# Nanobody variants against the HPr-like protein Crh

The target is the HPr-like protein Crh from Priestia.

Target sequence: MLIKRIMVQLPGGLQARHTALFVHKAFSFKSNILLAKDGKSANAKYIMKVMELAVKEGDEITLLTGGIDEHAAVRTLEEFLLTKHR

Starting nanobody, numbered sequentially along the chain: EVQLLESGGGEVQPGGSLRLSCAASGFTLSTSVTSWYRQAPGKQREWVSYITPDGTTMYAESVKGRFTISRDNAKNTLYLQMSSLRAEDTAVYYCAKFIIRPRVTNFTEKNAVWGQGTLVTVKP

The two are predicted to dock like this:
């Protein structure tokens, strides 16, 4: 199991289109993936639950991963959250 | 001092059930991510399940639907209810608490406090 804290740099955070892209990436991994913010958490593979977290640019979030591809899952999702789209 | 003590292991027949306990001291279970791991003979330790402070649970695919993690906050005790046990579930089972530090952003099993383990044997 891996636990990673990430400062979200993605413009607009995980609202709208970005949530769909994030959840799509999460589905590509066999690992279980939990996204947590401010004491609330969501299964990163369930779009409605991720939207309910209302993750914004500048928020600190935590990824919790467990599974055979947990390292790749954390790396990919962290890269997405740290991306500054121009 | 943070301590974890596992119990409830033993021998069972295939399809049987066991409930493992992990008595925690030196911290409050409901404030930490706590987990179960297992290690079969000759294999690496593998993650089984975790529970978060808000009560969200997650399971490894190999145990999903058969194992249930829970906690009793009054007893400060973590549980693993195992059912439909198979020979491949034979292992030493460990509970773990991850040490979370304010300025550290990456936490692995090297950053955990471990119990001594309890042996579960599923007979052939």
């Amino acid at each position: 199991m891996l636990i990673k804290r990430i400062m979200v740099q993605l413009p607009g955070g995980l609202q709208a289109r970005h949530t769909a892209l994030f959840v799509h990436k999460a589905f590509s991994f066999k690992s279980n993936i939990l996204l947590a913010k401010d004491g609330k958490s969501a299964n990163a593979k369930y779009i409605m639950k991720v939207m309910e977290l209302a993750v914004k640019e500048g928020d600190e979030i935590t990824l919790l991963t467990g599974g055979i591809d947990e390292h790749a899952a954390v790396r990919t999702l962290e890269e997405f959250l740290l991306t500054k789209h121009r | 001092e943070v301590q974890l003590l596992e119990s409830g292991g033993g021998e069972v027949q295939p399809g049987g059930s066991l409930r493992l306990s992990c008595a925690a001291s030196g911290f409050t279970l409901s404030t930490s991510v706590t987990s179960w791991y297992r290690q079969a003979p000759g294999k690496q330790r593998e993650w089984v399940s975790y529970i978060t402070p808000d009560g969200t649970t997650m399971y490894a695919e190999s145990v999903k639907g058969r194992f249930t993690i829970s906690r009793d906050n009054a007893k400060n005790t973590l549980y693993l209810q195992m059912s439909s046990l198979r020979a491949e579930d034979t292992a030493v089972y460990y509970c773990a608490k991850f040490i979370i530090r304010p300025r550290v952003t990456n936490f692995t099993e090297k950053n955990a406090v471990w119990g001594q383990g309890t042996l579960v044997t599923v007979k052939p």

All structures and binding effects here are computational predictions, not experimental measurements.

## CDR2 and CDR3 along the target's strands

Applied to the starting nanobody, Thr56Pro/Phe107Thr is predicted to disfavor binding. In the parent sequence, Thr56 rests on target Leu34 and hydrogen-bonds to target Ser41. Phe107 lies against target Ile3 and Arg5 and pairs its backbone with that of Ile3. The variant has no reliable pose, so the contacts cannot show which mutation is responsible.

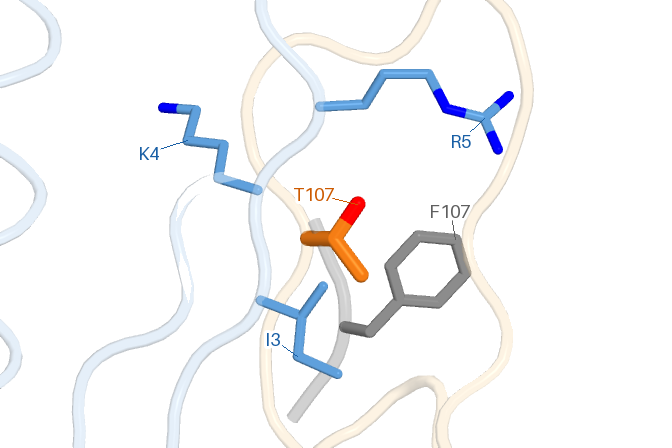
Phe107Thr near target Ile3, Lys4 and Arg5, with the old side chain gray, the new one orange and target residues blue. These views use one predicted model apiece and draw its polar contacts as dashes; a bond that most other predictions lack is treated as absent in the text.

Phe98Tyr/Thr105Ile probably makes a worse binder, according to the prediction. Phe98 originally covers target Met1 and Ile3, while Thr105 touches target Arg5 and shares a backbone hydrogen bond with it. Both mutations add bulk, but without a dependable structure for the variant, the cause stays open.

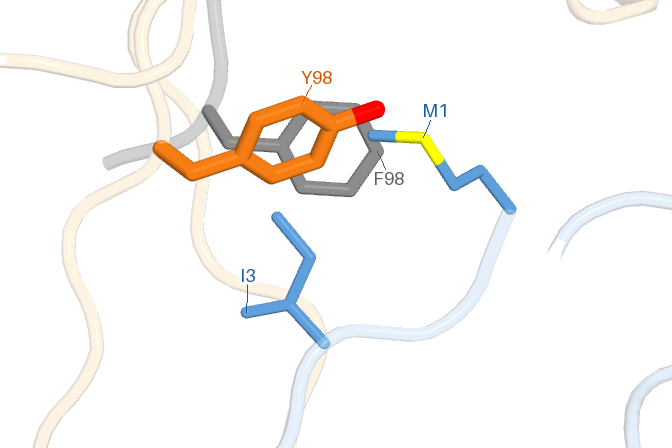
Phe98Tyr beside target Met1 and Ile3.

Val104Glu/Phe107Trp is expected to leave the nanobody binding less tightly. It puts a charge at position 104, whose backbone hydrogen-bonds to target Arg5, and a larger ring where Phe107 meets target Ile3 and Arg5. Glutamate near arginine might suggest a salt bridge, but the variant cannot be placed with confidence, so nothing shows one forming.

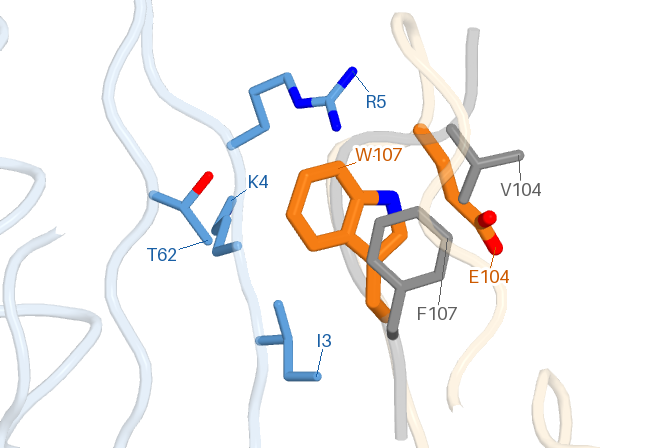
Val104Glu/Phe107Trp with target Ile3, Lys4, Arg5 and Thr62.

Asn106Leu strengthens predicted binding. Both the old and new CDR3 residues lie against target Lys4. Lysine has a long hydrocarbon stem below its charged tip, and leucine plausibly suits that surface better than a polar amide does. Leu106 joins the parent sequence.

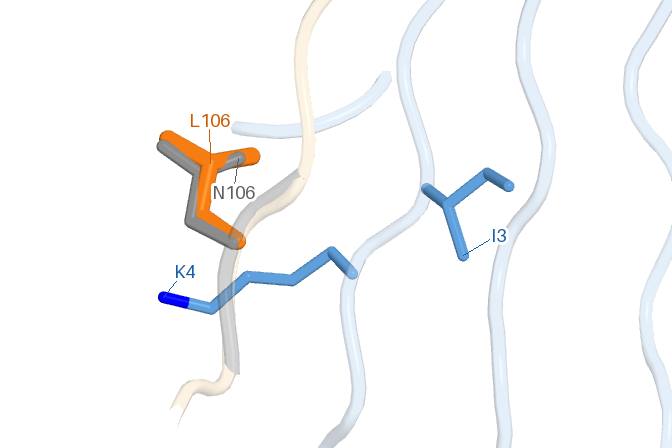
Asn106Leu beside target Ile3 and Lys4.

In this new parent sequence, Thr108Tyr strongly disfavors computed binding. Thr108 sits against target Leu2, whereas tyrosine finds no lasting contact, and binder Val33 also loses target Ile3. The large ring may not fit where threonine does, disturbing the interface beyond CDR3. Thr108 stays.

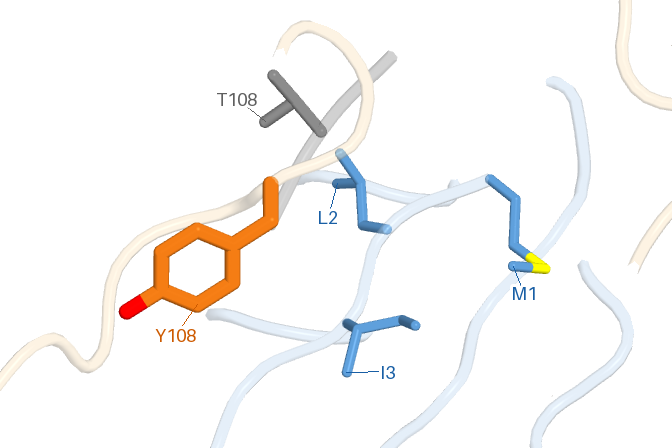
Thr108Tyr with target Met1, Leu2 and Ile3.

## CDR2 around target Ser41

The prediction for Asp54Asn/Thr56Gln is a probably neutral change. Asp54 hydrogen-bonds to both the backbone and side chain of target Ser41. Asn54 keeps the side-chain bond and takes the backbone of target Gly39 as its other partner. Gln56 still rests on target Leu34 but lacks threonine's bond to Ser41. This polar patch seems to accept more than one arrangement, and the parent sequence is kept.

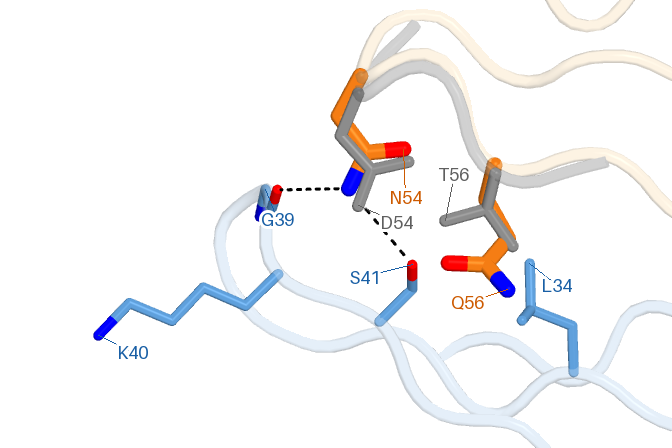
Asp54Asn/Thr56Gln with target Leu34, Gly39, Lys40 and Ser41.

## CDR3 on the target's first strand

Ile100Gln/Phe107Val is expected to leave the nanobody binding about as tightly. Val107 keeps the backbone bond to target Ile3 but gives up the ring's packing on Ile3 and Arg5. Meanwhile, Gln100 reaches target Ile3, where Ile100 only grazes Arg5. One change may offset the other, though the pair cannot establish that. Neither is carried forward.

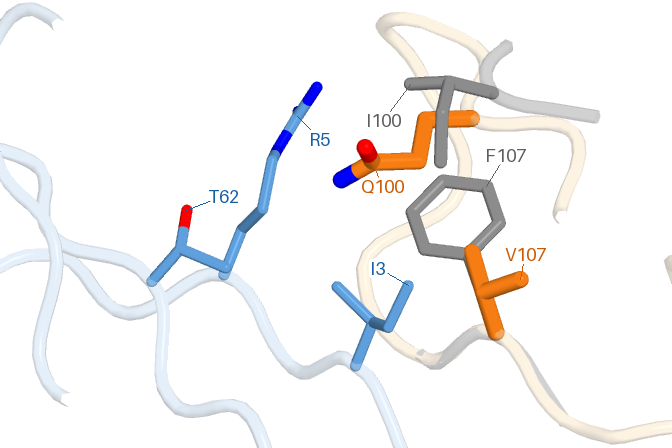
Ile100Gln/Phe107Val with target Ile3, Arg5 and Thr62.

Val104Trp/Phe107Trp weakens modelled binding. Position 104 retains its backbone bond to target Arg5, and Trp107 makes the same contacts as phenylalanine, so the contacts do not explain the loss. Both variants containing Trp107 fare worse, but each also changes position 104, which prevents blaming Trp107 alone.

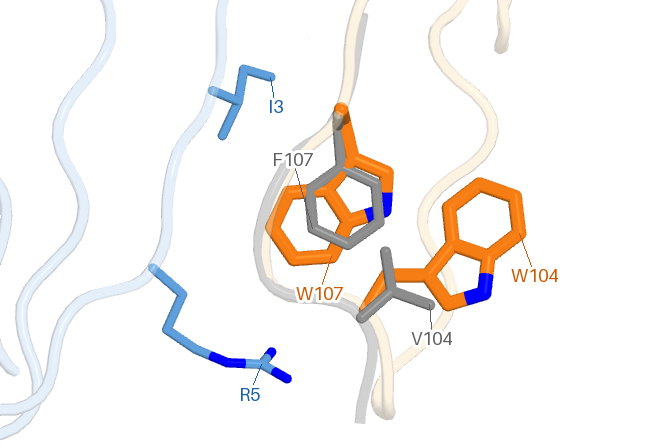
Val104Trp/Phe107Trp near target Ile3 and Arg5.

Applied to the parent sequence, Leu106Val is predicted to disfavor binding. Valine still touches target Lys4, but binder Thr108 loses its contact with target Leu2. Since leucine outperforms both asparagine and valine, the position appears to need reach or shape as well as hydrophobicity. Leu106 stays.

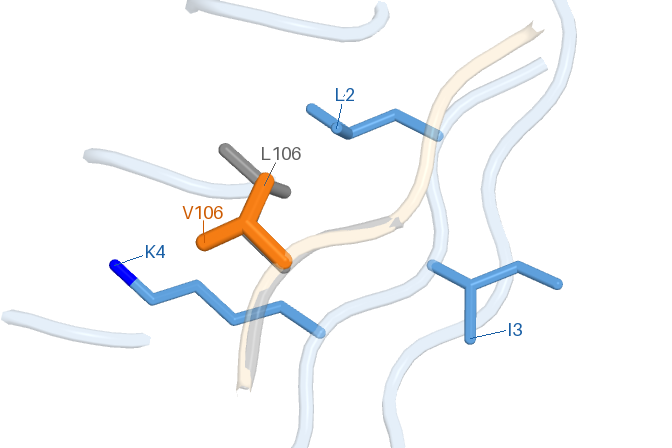
Leu106Val with target Leu2, Ile3 and Lys4.

Phe107Ile comes out as probably neutral for predicted binding. Isoleucine preserves the backbone bond and packing with target Ile3, losing only the contact with target Arg5. That suggests an aromatic ring is dispensable when another hydrophobic side chain covers Ile3. With no gain, the parent sequence keeps Phe107.

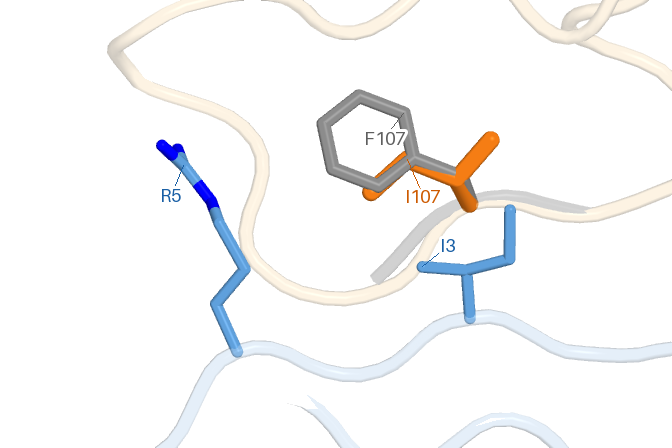
Phe107Ile beside target Ile3 and Arg5.

## In and around the target's Met1, Ile3 and Leu64 patch

Tyr50Met/Phe98Tyr is expected to leave the nanobody binding far more tightly. In CDR2, Tyr50 contacts target Met1, Leu34 and Leu64, while Met50 keeps only Met1. Binder Met58 now picks up Leu34 and Leu64, and binder Asp54 gains target Lys40. Tyr98 covers target Met1 and Ile3 as phenylalanine does. In the framework, Tyr37 loses its hydrogen bond to the target Met1 backbone, and Trp47 loses target Asn32.

One reading is that replacing a rigid ring with flexible methionine lets Met58 settle onto the hydrophobic patch. Neither mutation is tested alone, however, and Phe98Tyr also appears in the unfavorable pair with Thr105Ile, so the credit belongs to the combination. Both enter the parent sequence.

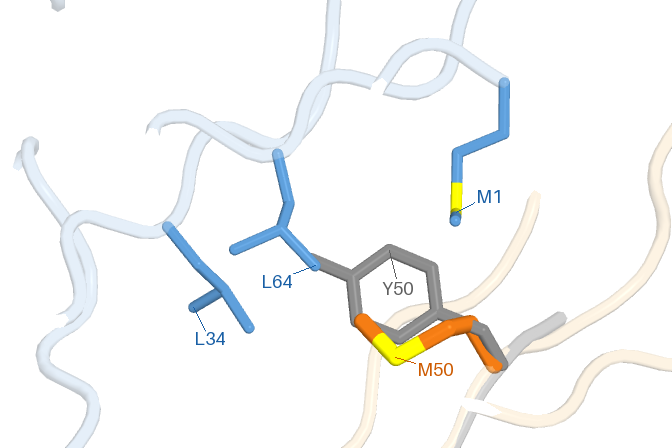
Tyr50Met with target Met1, Leu34 and Leu64.

Ile100Val leaves computed binding essentially unchanged. Either side chain only brushes target Arg5, so trimming one carbon presumably removes little from the interface. Ile100 is retained.

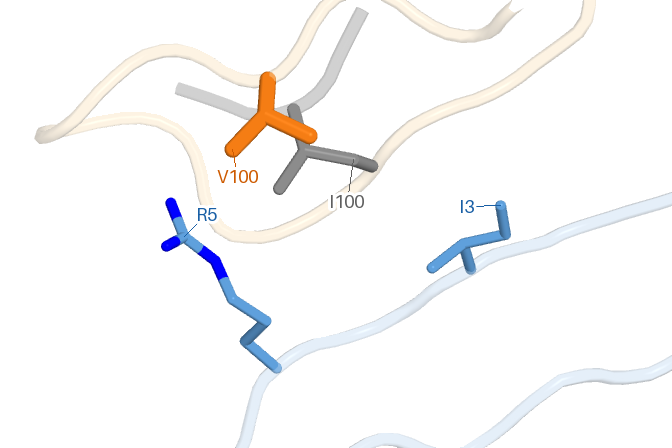
Ile100Val near target Ile3 and Arg5.

Introduced into the parent sequence, Phe107His strongly disfavors predicted binding. Histidine loses the backbone bond to target Ile3 and the packing on Ile3 and Arg5, touching target Leu2 instead. The wider interface shifts too: binder Val33 leaves target Ile3 and Leu64, binder Trp47 trades target Gly66 for Asn32, and binder Thr52 gains target Leu34 and Ser41. Given that isoleucine is tolerated, histidine's polarity is a likelier problem than its smaller size. Phe107 stays.

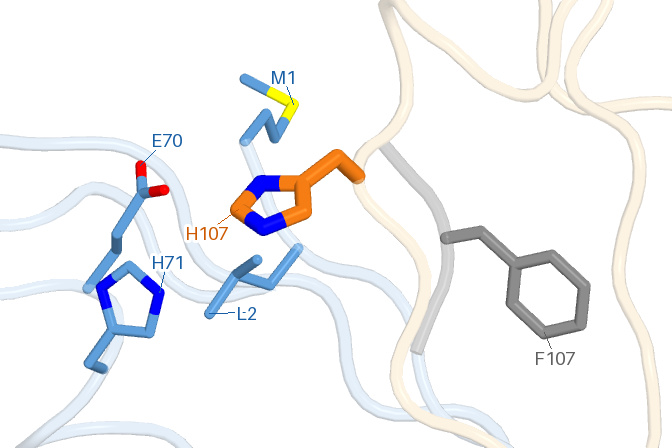
Phe107His, with the old binder overlaid on the new pose, near target Met1, Leu2, Glu70 and His71.

For Val33Ile, the prediction is a probably neutral change. Both versions of this CDR1 residue sit against target Ile3 and Leu64. There seems to be room for the extra carbon, but it reaches no new partner, and Val33 is kept.

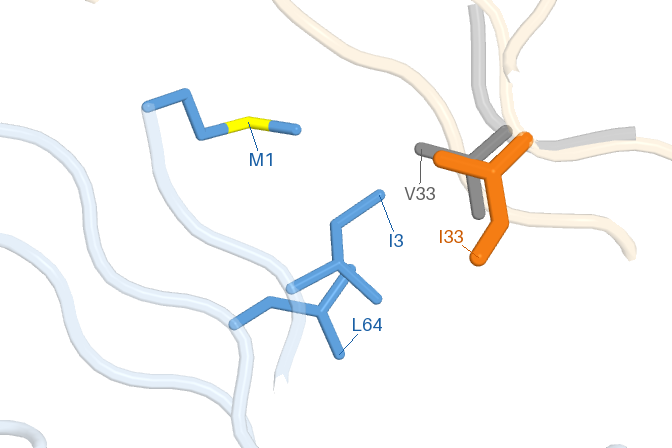
Val33Ile with target Met1, Ile3 and Leu64.

Met58Gln is expected to loosen the nanobody's hold on the target. Met58 spans target Met1, Asn32, Leu34 and Leu64, whereas glutamine keeps only Asn32 and Leu34. Binder Met50 gains target Leu34, apparently without making up the difference. The two side chains are similar in length, so the likely cost is putting a polar amide on a mostly hydrophobic surface. Met58 stays.

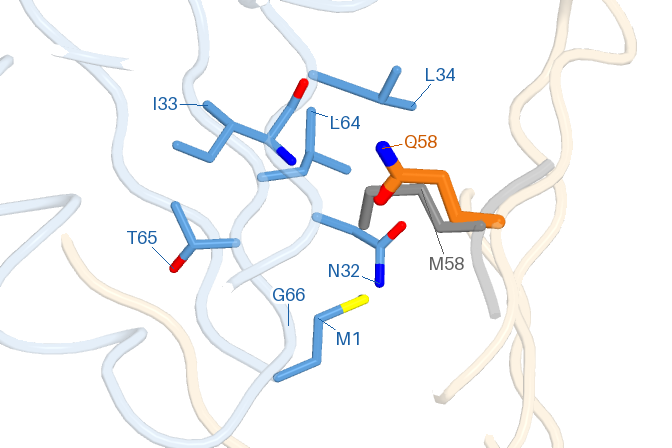
Met58Gln among target residues including Met1, Asn32, Leu34 and Leu64.

Val104Ile leaves modelled binding about the same. In the current parent sequence, Val104 makes only glancing contact with target Arg5, while Ile104 hydrogen-bonds to it through the binder backbone. The larger side chain adds no packing of its own, which may explain the lack of benefit, and it is not adopted.

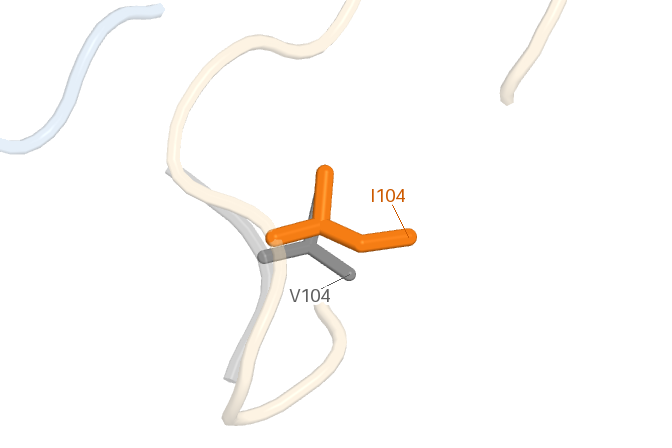
Val104Ile, with no target residue close enough to be drawn.

## What Crh wants from a binder

The best design of the series carries Tyr50Met/Phe98Tyr/Asn106Leu. It is predicted to bind far better than the starting nanobody, with a confidently modelled interface.

Final sequence: EVQLLESGGGEVQPGGSLRLSCAASGFTLSTSVTSWYRQAPGKQREWVSMITPDGTTMYAESVKGRFTISRDNAKNTLYLQMSSLRAEDTAVYYCAKYIIRPRVTLFTEKNAVWGQGTLVTVKP

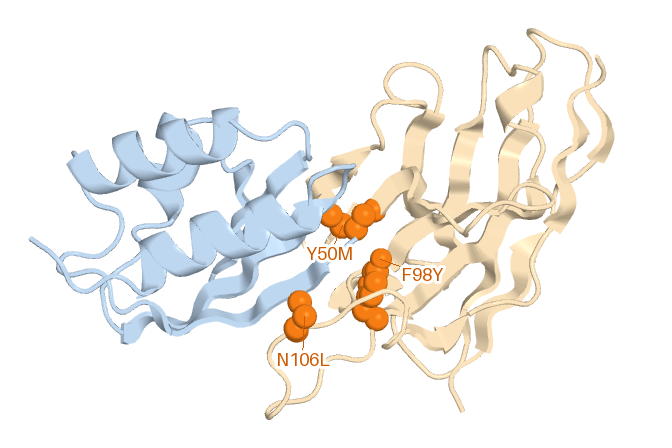
The whole final complex, with the target pale blue, the binder pale orange and side chains that differ from the start as orange spheres.

The predictions favor a CDR3 that runs along the target's first strand, with the backbones of binder Thr105 and Phe107 bonded to target Arg5 and Ile3, respectively. Position 106 does best with leucine, which in the final design reaches target Leu2 and Lys4. Position 107 suits a hydrophobic residue such as phenylalanine or isoleucine, and position 108 suits a compact threonine against target Leu2.

They also favor largely nonpolar cover over target Met1, Ile3, Leu34 and Leu64. On the binder, that comes from valine or isoleucine at 33, framework Trp47, Met58, and the Met50/Tyr98 pair. Nearby, binder Asp54 supplies hydrogen bonds to target Ser41, in a patch that tolerates the Asn54/Gln56 alternative.

The single mutations to avoid are the polar replacements His107 and Gln58, the bulky Tyr108 and the shorter Val106. The pairs Thr56Pro/Phe107Thr and Phe98Tyr/Thr105Ile are also disfavored, as is Trp107 with Glu104 or Trp104. Swapping valine and isoleucine at binder positions 33, 100 or 104 makes little predicted difference.